The edge of a beta sheet poses a particular chemical problem. Its backbone offers hydrogen bonds to any strand that lines up beside it, but water can supply those too, so a binder must also suit the surrounding mixture of greasy, polar and charged side chains. Here the edge belongs to YcgR from Proteiniborus, a c-di-GMP-binding flagellar brake protein with PilZNR and PilZ domains.

The target sequence is: MVIDSLHINVGDKIQISRIENSKINHSSQVLDILNEKEYVIAGPIRRSTIVHISINSIIEITYYKENKGKFVFKAIVTEKIEKGIYKLVIKRIGDIKRIQDRNYFRLELSLKVVKRFETKENGVNTILVETCKTKDISGGGVRLFSNYKHELHDKLFLTIYIDNKELDFLGEVVRVIDSSGNEYKYEIGVKFADVISTEREIIIKYIFEQQRELRKKGLI

The starting design, a 65-residue minibinder, is: MDTEELIEVIAKTMEEEDVQFIKVGPDRVKLLAKSGKVFKYPIKPSQYERLAKELTKYFLELQIQ

Predicted starting complex, target first:
């Protein structure tokens, strides 16, 4: 999905990589926007030396939008201008995609979660609803205590209760192990799916607030 | 037992037994209480859709309390 409010603007700082060598990134900046898909960018320089990028080569442009995350698109170099300031003219190919770029901080917290799981048994619909507790939580997912033995890739609907809010997430099971506790038989690792939402930001903020409180008490 | 009666009985059990888990399948509803008690209610396939909807709704409402 492309969100127009997430497009680059003149002056935005960007990173350039070649498709054949994505490990090496070069800093650059948007100099001009010619239309929806064509941009002028500063030619990359590394240690005071011009980084030559061939016309017709495909590059990957990565940029950050404050409070919205990290984004990437592919582009083809259509012109190279080496007179004066080193510049490239590029044309975007394909869609702008959001990158899940950071390892989310994970905090051990016990929160109430209601888990819903819809499936088919012998071709007939079945629904399971369970009150669970988290073992831990991050902006990217949770570990749940559960009495149902899920399989990997099971799709779950989660309602997570924090303070006076109910936050809804879709999730996918990525880990199932036996629990040593008395109340629940399993620990279920769930990653959040389709999380470009205010719910993720609310969870992240809550986690940081809880971490601060626990540090004040000397508990972590 | 008709669908209304099943809803009333199962909802009462959910509340009284501190139920953590419900499963609505094609031929039965299963409840698991925090105590470890298991309750099973036979149902007809024609009752599945309404029971799944109504029992899930009631279960979620209990969590707000």
């Amino acid at each position: 999905m492309v969100i127009d409010s997430l497009h680059i603007n003149v002056g935005d700082k960007i990173q350039i990589s070649r498709i054949e060598n994505s490990k090496i990134n070069h800093s650059s900046q948007v100099l001009d926007i010619l239309n929806e898909k064509e941009y002028v960018i500063a030619g990359p320089i590394r240690r005071s030396t011009i980084v030559h990028i061939s016309i017709n080569s495909i590059i990957e442009i990565t940029y950050y939008k404050e409070n919205k995350g990290k984004f990437v698109f592919k582009a083809i170099v259509t012109e190279k201008i080496e007179k004066g300031i080193y510049k490239l003219v590029i044309k975007r190919i394909g869609d702008i995609k959001r990158i899940q770029d950071r390892n989310y901080f994970r905090l051990e917290l016990s929160l109430k979660v209601v888990k819903r799981f819809e499936t088919k048994e012998n071709g007939v619909n079945t629904i399971l609803v369970e009150t669970c507790k988290t073992k831990d939580i991050s902006g990217g997912g949770v570990r749940l205590f559960s009495n149902y033995k899920h399989e990997l890739h099971d799709k779950l609907f989660l309602t997570i209760y924090i303070d006076n809010k109910e936050l809804d997430f879709l999730g996918e099971v990525v880990r199932v192990i036996d629990s040593s506790g008395n109340e629940y038989k399993y620990e279920i690792g769930v990653k959040f799916a389709d999380v470009i939402s205010t719910e993720r930001e609310i969870i992240i903020k809550y986690i940081f607030e809880q971490q601060r409180e626990l540090r004040k008490k000397g508990l972590i | 037992m008709d669908t209304e009666e099943l809803i009333e009985v199962i909802a009462k059990t959910m509340e009284e037994e501190d139920v953590q888990f419900i499963k609505v399948g094609p031929d039965r509803v299963k409840l698991l209480a925090k105590s470890g008690k298991v309750f099973k209610y036979p149902i007809k396939p024609s009752q599945y859709e309404r029971l799944a909807k109504e029992l899930t709704k009631y279960f979620l409402e209990l969590q707000i309390q």

Every structure here is predicted, and every verdict on binding is computed from those structures, not measured.

The binder's first strand pairs with the target's I127, V129 and T131, while its second helix lies across the adjoining sheet. Residues numbered above 100 belong to the target, and the rest to the binder. Each variant is built on and compared with the parent, meaning the best design so far, and its substitutions carry forward only if it becomes the new parent.

The first variant combines P to S at position 26 with T to W at position 56. P26, in a loop, rests on the target's V124, and T56, in the second helix, touches R116 and V129. In the prediction, the pair appears to compromise binding severely. No reliable bound arrangement emerges. Tryptophan may crowd the helix against the sheet, or serine may loosen the loop, but the two effects cannot be separated.

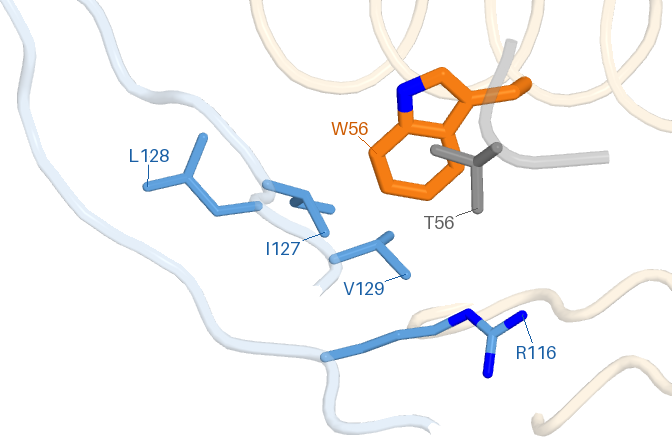
T to W at position 56 beside target R116, I127, L128 and V129, with the old side chain gray, the new one orange and target residues blue. Only one of the repeated predictions is pictured each time, with dashes for its possible hydrogen bonds; only those that persist from model to model count as bonds in the text.

Next come F to Y at position 21 and Y to R at position 48. F21, on the first strand, lies against L128, E130 and Y148, while Y48, on the second helix, touches N125 and T126 and hydrogen-bonds to their backbone. These substitutions are predicted to render the binder less potent. The variant's placement is too uncertain to show whether the added hydroxyl or the lost ring is responsible.

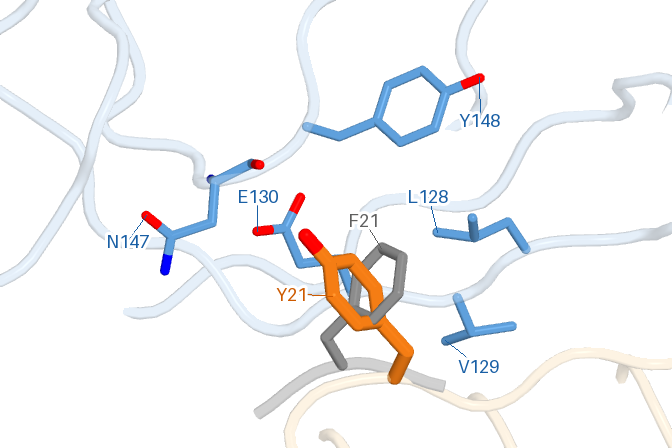
F to Y at position 21, with target L128, V129, E130, N147 and Y148.

Another variant pairs T to N at position 56 with I to V at position 64. T56 sits against R116 and V129, whereas I64, near the helix's end, only grazes E166. Computed affinity, set against the parent, comes out far behind. The complex cannot be modelled with confidence. Both substitutions remove some hydrophobic surface, which may matter, though neither is tested alone.

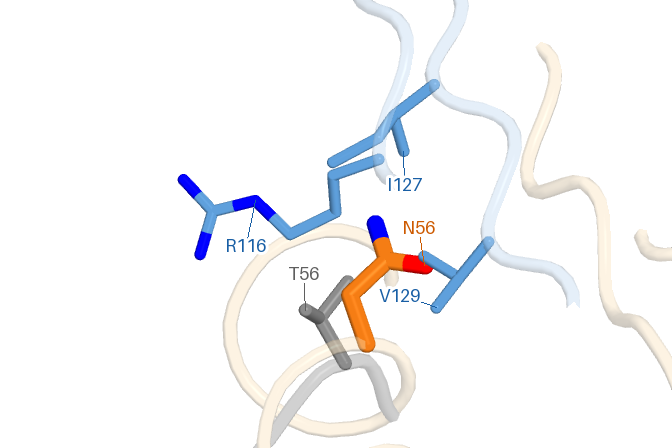
T to N at position 56, laid onto the parent's pose, with target R116, I127 and V129.

On the first strand, I to F at position 22 alters a residue that meets V129 through both backbone hydrogen bonding and packing. The model suggests that this leaves affinity far higher than before, and the variant becomes the parent. F22 makes the same kinds of contact, but the helix adjusts: Y48 gains a hydrogen bond to the I127 backbone and Q63 reaches Y161, while T56 leaves V129 and Q63 loses its bond to T131. The larger ring plausibly fills the space between binder and target more completely.

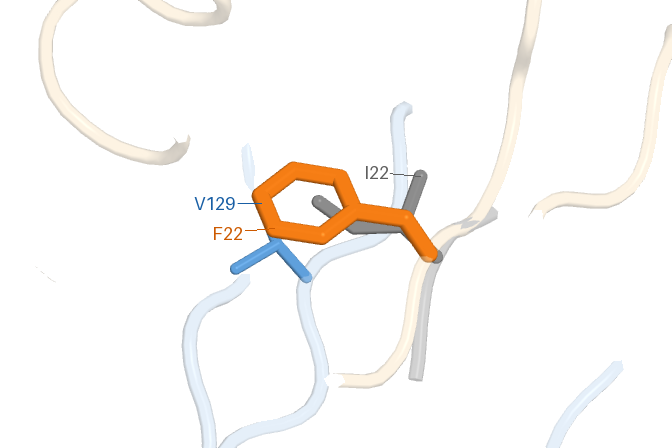
I to F at position 22, with target V129.

In this parent I64 rests against E166, and I to A at position 64 trims it to a methyl group. The variant is predicted to bind less avidly than the parent. A64 merely brushes Y161 and E166, although Q63 recovers its hydrogen bond to T131. The end of the helix seems to need a side chain long enough to reach the target.

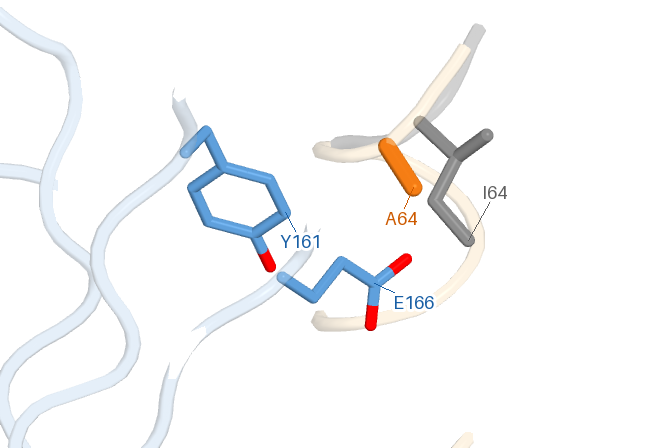
I to A at position 64, with target Y161 and E166.

F to M at position 21 comes together with L to K at position 60. F21 now touches L128 and E130, and L60, on the helix, touches V114 and T159. By the calculation, the combination appears to boost binding, and both substitutions pass into the new parent. M21 adds contacts with N147 and Y148. K60 keeps leucine's packing while hydrogen-bonding to T159, forming a salt bridge with E166 and bonding through its backbone to Y161. Lysine's greasy stem and charged tip look well suited to this mixed patch, but either substitution could account for the gain.

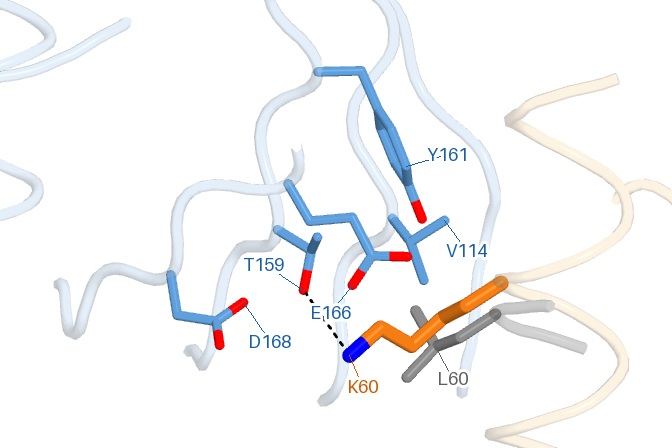
L to K at position 60, with target V114, T159, Y161, E166 and D168.

F to G at position 22 removes the side chain that lies on V129. This is predicted to render the binder far less potent, and no trustworthy pose remains. Glycine can still make backbone hydrogen bonds in principle, so the likely causes are an empty space where the ring sat and a floppier strand.

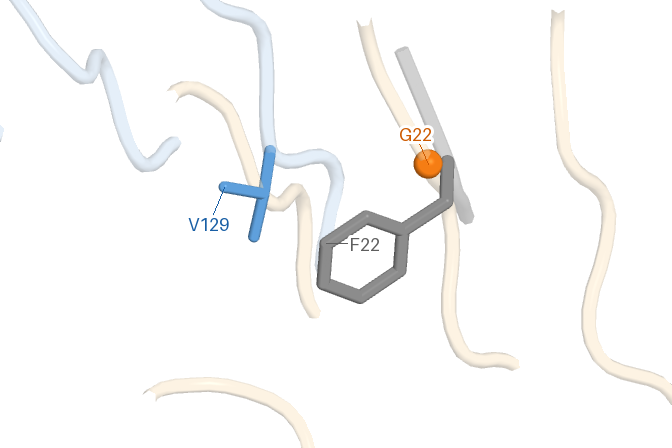
F to G at position 22, laid onto the parent's pose, with target V129.

I to A at position 64 is now made in the current parent, where I64 leans on Y161. Modelled affinity comes out far behind the parent's, with no dependable placement of the binder. Alanine has thus fared poorly in two backgrounds, which supports the inference that bulk here helps seat the helix.

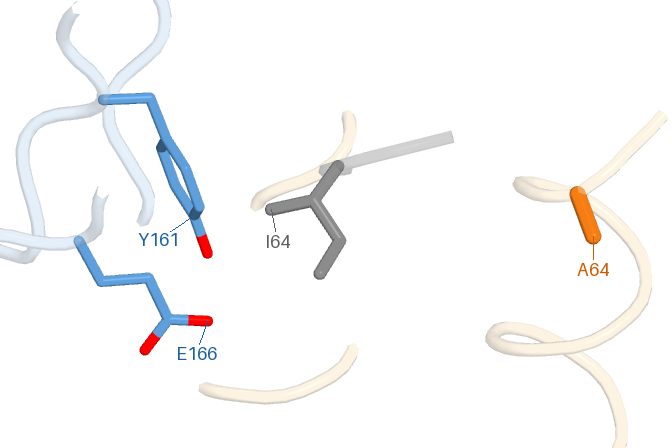
I to A at position 64, laid onto the parent's pose, with target Y161 and E166.

M to R at position 21 puts a charge on a side chain that touches L128, E130, N147 and Y148. The model suggests that affinity stays about where it was, so the parent keeps methionine. R21 lies against L128 and E130 without forming a salt bridge, and the links from Q20 to N147 and from K60 to E166 disappear. Arginine's long, flexible stem can probably stand in for methionine.

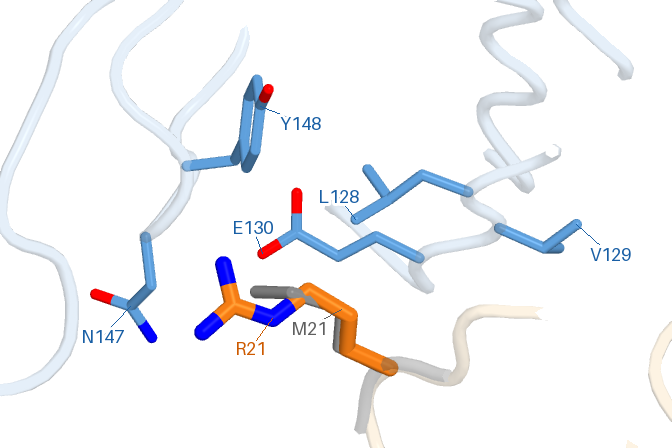
M to R at position 21, with target L128, V129, E130, N147 and Y148.

L to K at position 32 changes a residue on the second strand that has no consistent contact with the target. The variant is expected to bind more avidly, and it becomes the parent. K32 sits near the target's K185, a like charge, so its own contacts do not explain the result. The effect may be indirect: Q20 gains packing on E130 and hydrogen bonds to E130 and the T131 backbone, even as M21 and K23 lose some packing.

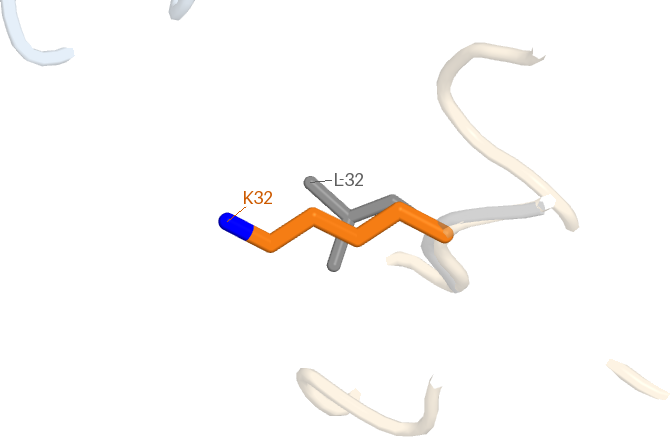
L to K at position 32, with no target residue near enough to be drawn.

Q to L at position 20 replaces an amide with a branched hydrocarbon. Q20 pairs with the T131 backbone, lies against E130 and hydrogen-bonds to E130 and N147. In the model, the substitution appears to compromise binding severely, leaving no convincing complex. Lost side-chain hydrogen bonds may contribute, and so may a poor fit of leucine's forked shape.

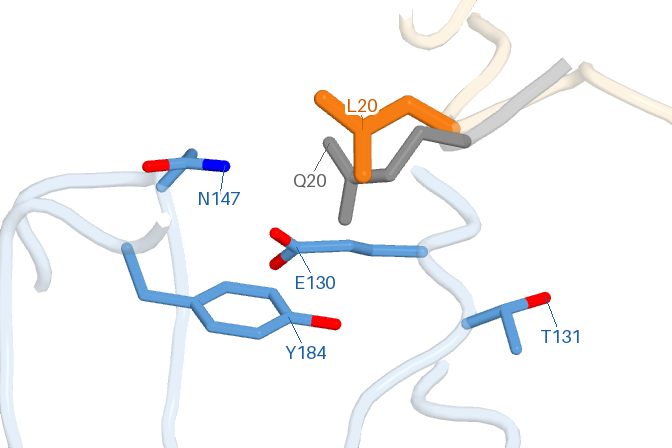
Q to L at position 20, with target E130, T131, N147 and Y184.

M to H at position 21 is joined by K to T at position 60. M21 touches E130 and N147, while K60 lies across V114 and T159 and bonds to T159 and Y161. Together the substitutions are predicted to make the binder far less potent. H21 meets L128 and E130, and T60 retains only V114. Threonine is probably too short to span lysine's patch, though histidine may share the blame.

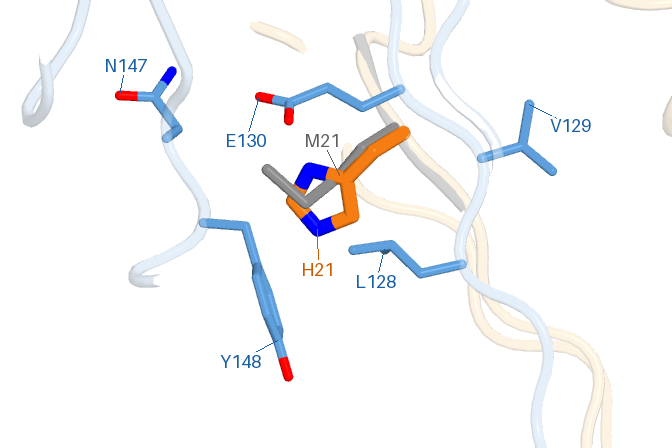
M to H at position 21, with target L128, V129, E130, N147 and Y148.

The next variant carries Q to M at position 20 and F to Y at position 59. Q20 bonds to E130, T131 and N147, and F59, on the helix, covers V114, V129, E130 and T131. Predicted affinity comes out about even, and the parent stands. M20 keeps the backbone pairing and rests on T131, while Y59 gives up E130 and hydrogen-bonds to T131. Glutamine's polar contacts are therefore dispensable in this setting, perhaps because unbranched methionine fits where leucine does not, or because tyrosine compensates.

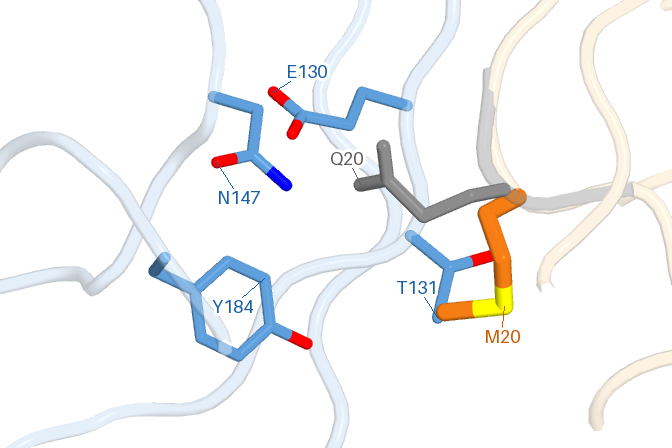
Q to M at position 20, with target E130, T131, N147 and Y184.

F to W at position 59 enlarges the ring that covers V114, V129, E130 and T131. The model suggests that this leaves affinity lower than before. W59 hydrogen-bonds to T131 but loses E130, and Q20 loses its hold on E130 and a bond to the T131 backbone. The bulkier ring may disturb the neighbouring strand by more than its new bond repays.

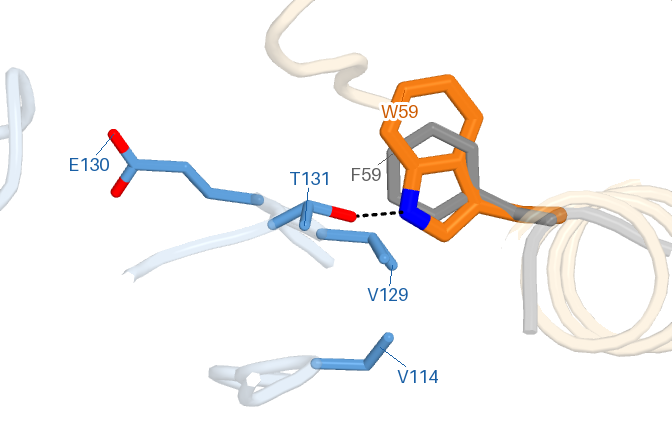
F to W at position 59, with target V114, V129, E130 and T131.

F to W at position 22 and F to Y at position 59 alter two rings that both touch V129. This variant is predicted to bind less avidly than the parent. W22 preserves the contacts with V129 and Y59 hydrogen-bonds to T131, but Y48 lifts away from N125 and T126. Since Y59 was tolerated in another pairing, an oversized W22 is the likelier cause, although it is not tested alone.

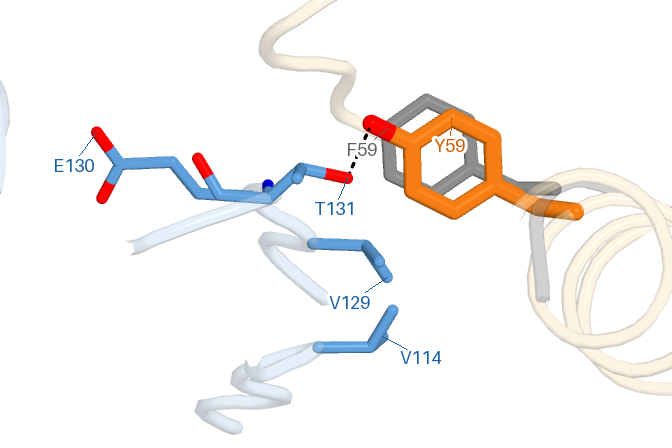
F to Y at position 59, with target V114, V129, E130 and T131.

F to V at position 59 accompanies Q to R at position 63. F59 lies over the patch around V114 and V129, and Q63 touches V114 and Y161 and bonds to K112 and T131. As computed, the pair appears to weaken binding greatly. Neither new residue keeps a lasting contact, and the binder shifts, bringing its E4 to R116 and its I7 to R116 and I127. The helix has probably lost an anchor, for which these new contacts are a poor replacement.

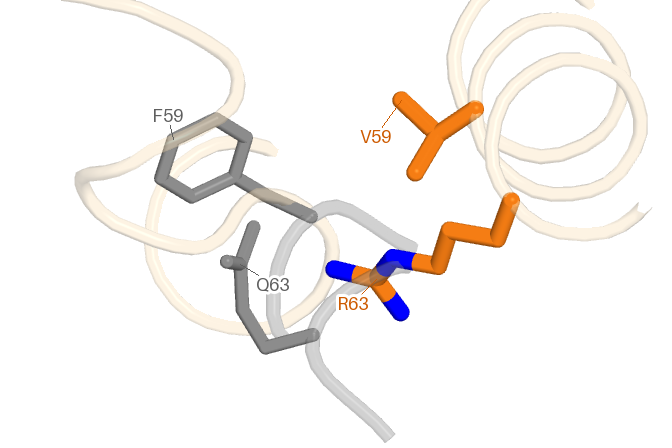
F to V at position 59 and Q to R at position 63, with the parent laid onto the variant's pose and no target residue near enough to be drawn.

Q to S at position 20 and Y to K at position 48 act at opposite ends of the paired strands, where Q20 engages E130, T131 and N147 and Y48 rests on N125 and T126. The substitutions are expected to render the binder less potent. S20 holds T131 through backbone bonds alone, K48 bonds to the N125 backbone without tyrosine's packing, and V24 loses its packing on I127. Reduced side-chain contact at either end could explain the decline.

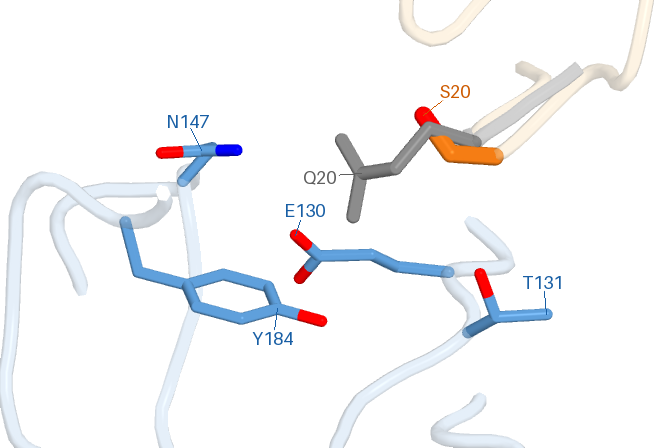
Q to S at position 20, with target E130, T131, N147 and Y184.

M to N at position 21 places a shorter, polar side chain where methionine touches E130 and N147. Computed affinity, set against the parent, comes out far behind. N21 touches L128 and E130, but the binder moves, Q20 loses its backbone pairing with T131, and E4 and I7 again meet the target. Asparagine may lack the reach and strand-forming tendency that methionine and arginine share.

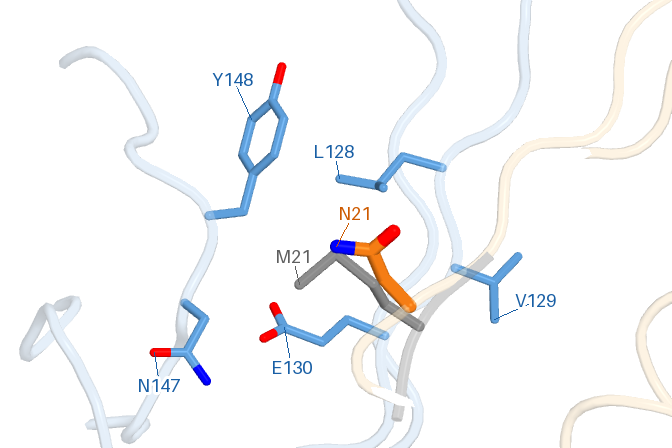
M to N at position 21, with target L128, V129, E130, N147 and Y148.

The best design overall carries F to M at position 21, I to F at position 22, L to K at position 32 and L to K at position 60. It is predicted to bind far better than the starting design, and its interface is modelled with confidence.

Its sequence is: MDTEELIEVIAKTMEEEDVQMFKVGPDRVKLKAKSGKVFKYPIKPSQYERLAKELTKYFKELQIQ

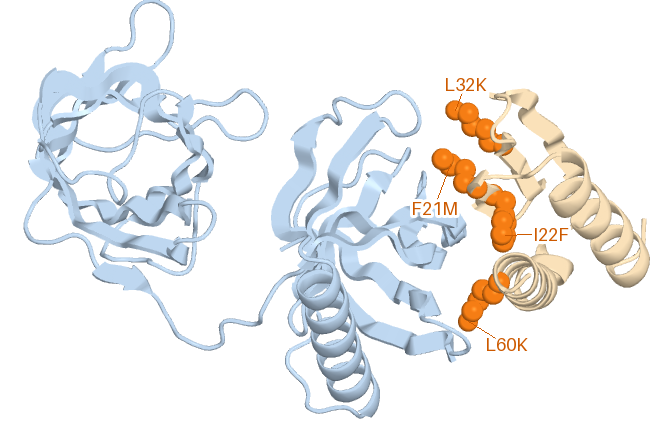
The final complex, with the target pale blue, the binder pale orange and the side chains that differ from the start as orange spheres.

Against this target, the predictions favor a strand whose positions 20, 22 and 24 pair with the backbone of T131, V129 and I127. Phenylalanine at 22 is the clearest single gain, well ahead of isoleucine or glycine. Position 21 does well with a long, flexible side chain such as methionine or arginine, and position 20 with glutamine, although methionine is tolerated there alongside Y59. Lysine at 32 is also favored, for reasons that remain unclear.

On the helix, the predictions favor phenylalanine at 59 over V114 and V129, and a sizeable hydrophobic residue at 64 beside Y161. Lysine at 60, tyrosine at 48 and glutamine at 63 complete the interface, though the evidence for each comes from paired substitutions. The predictions disfavor leucine at 20, asparagine at 21, glycine at 22, tryptophan at 59 and alanine at 64, and, less certainly, tryptophan at 22 or replacing T56. Overall, they reward intact strand pairing supported by side chains of a fitting size more consistently than they reward an extra hydrogen bond.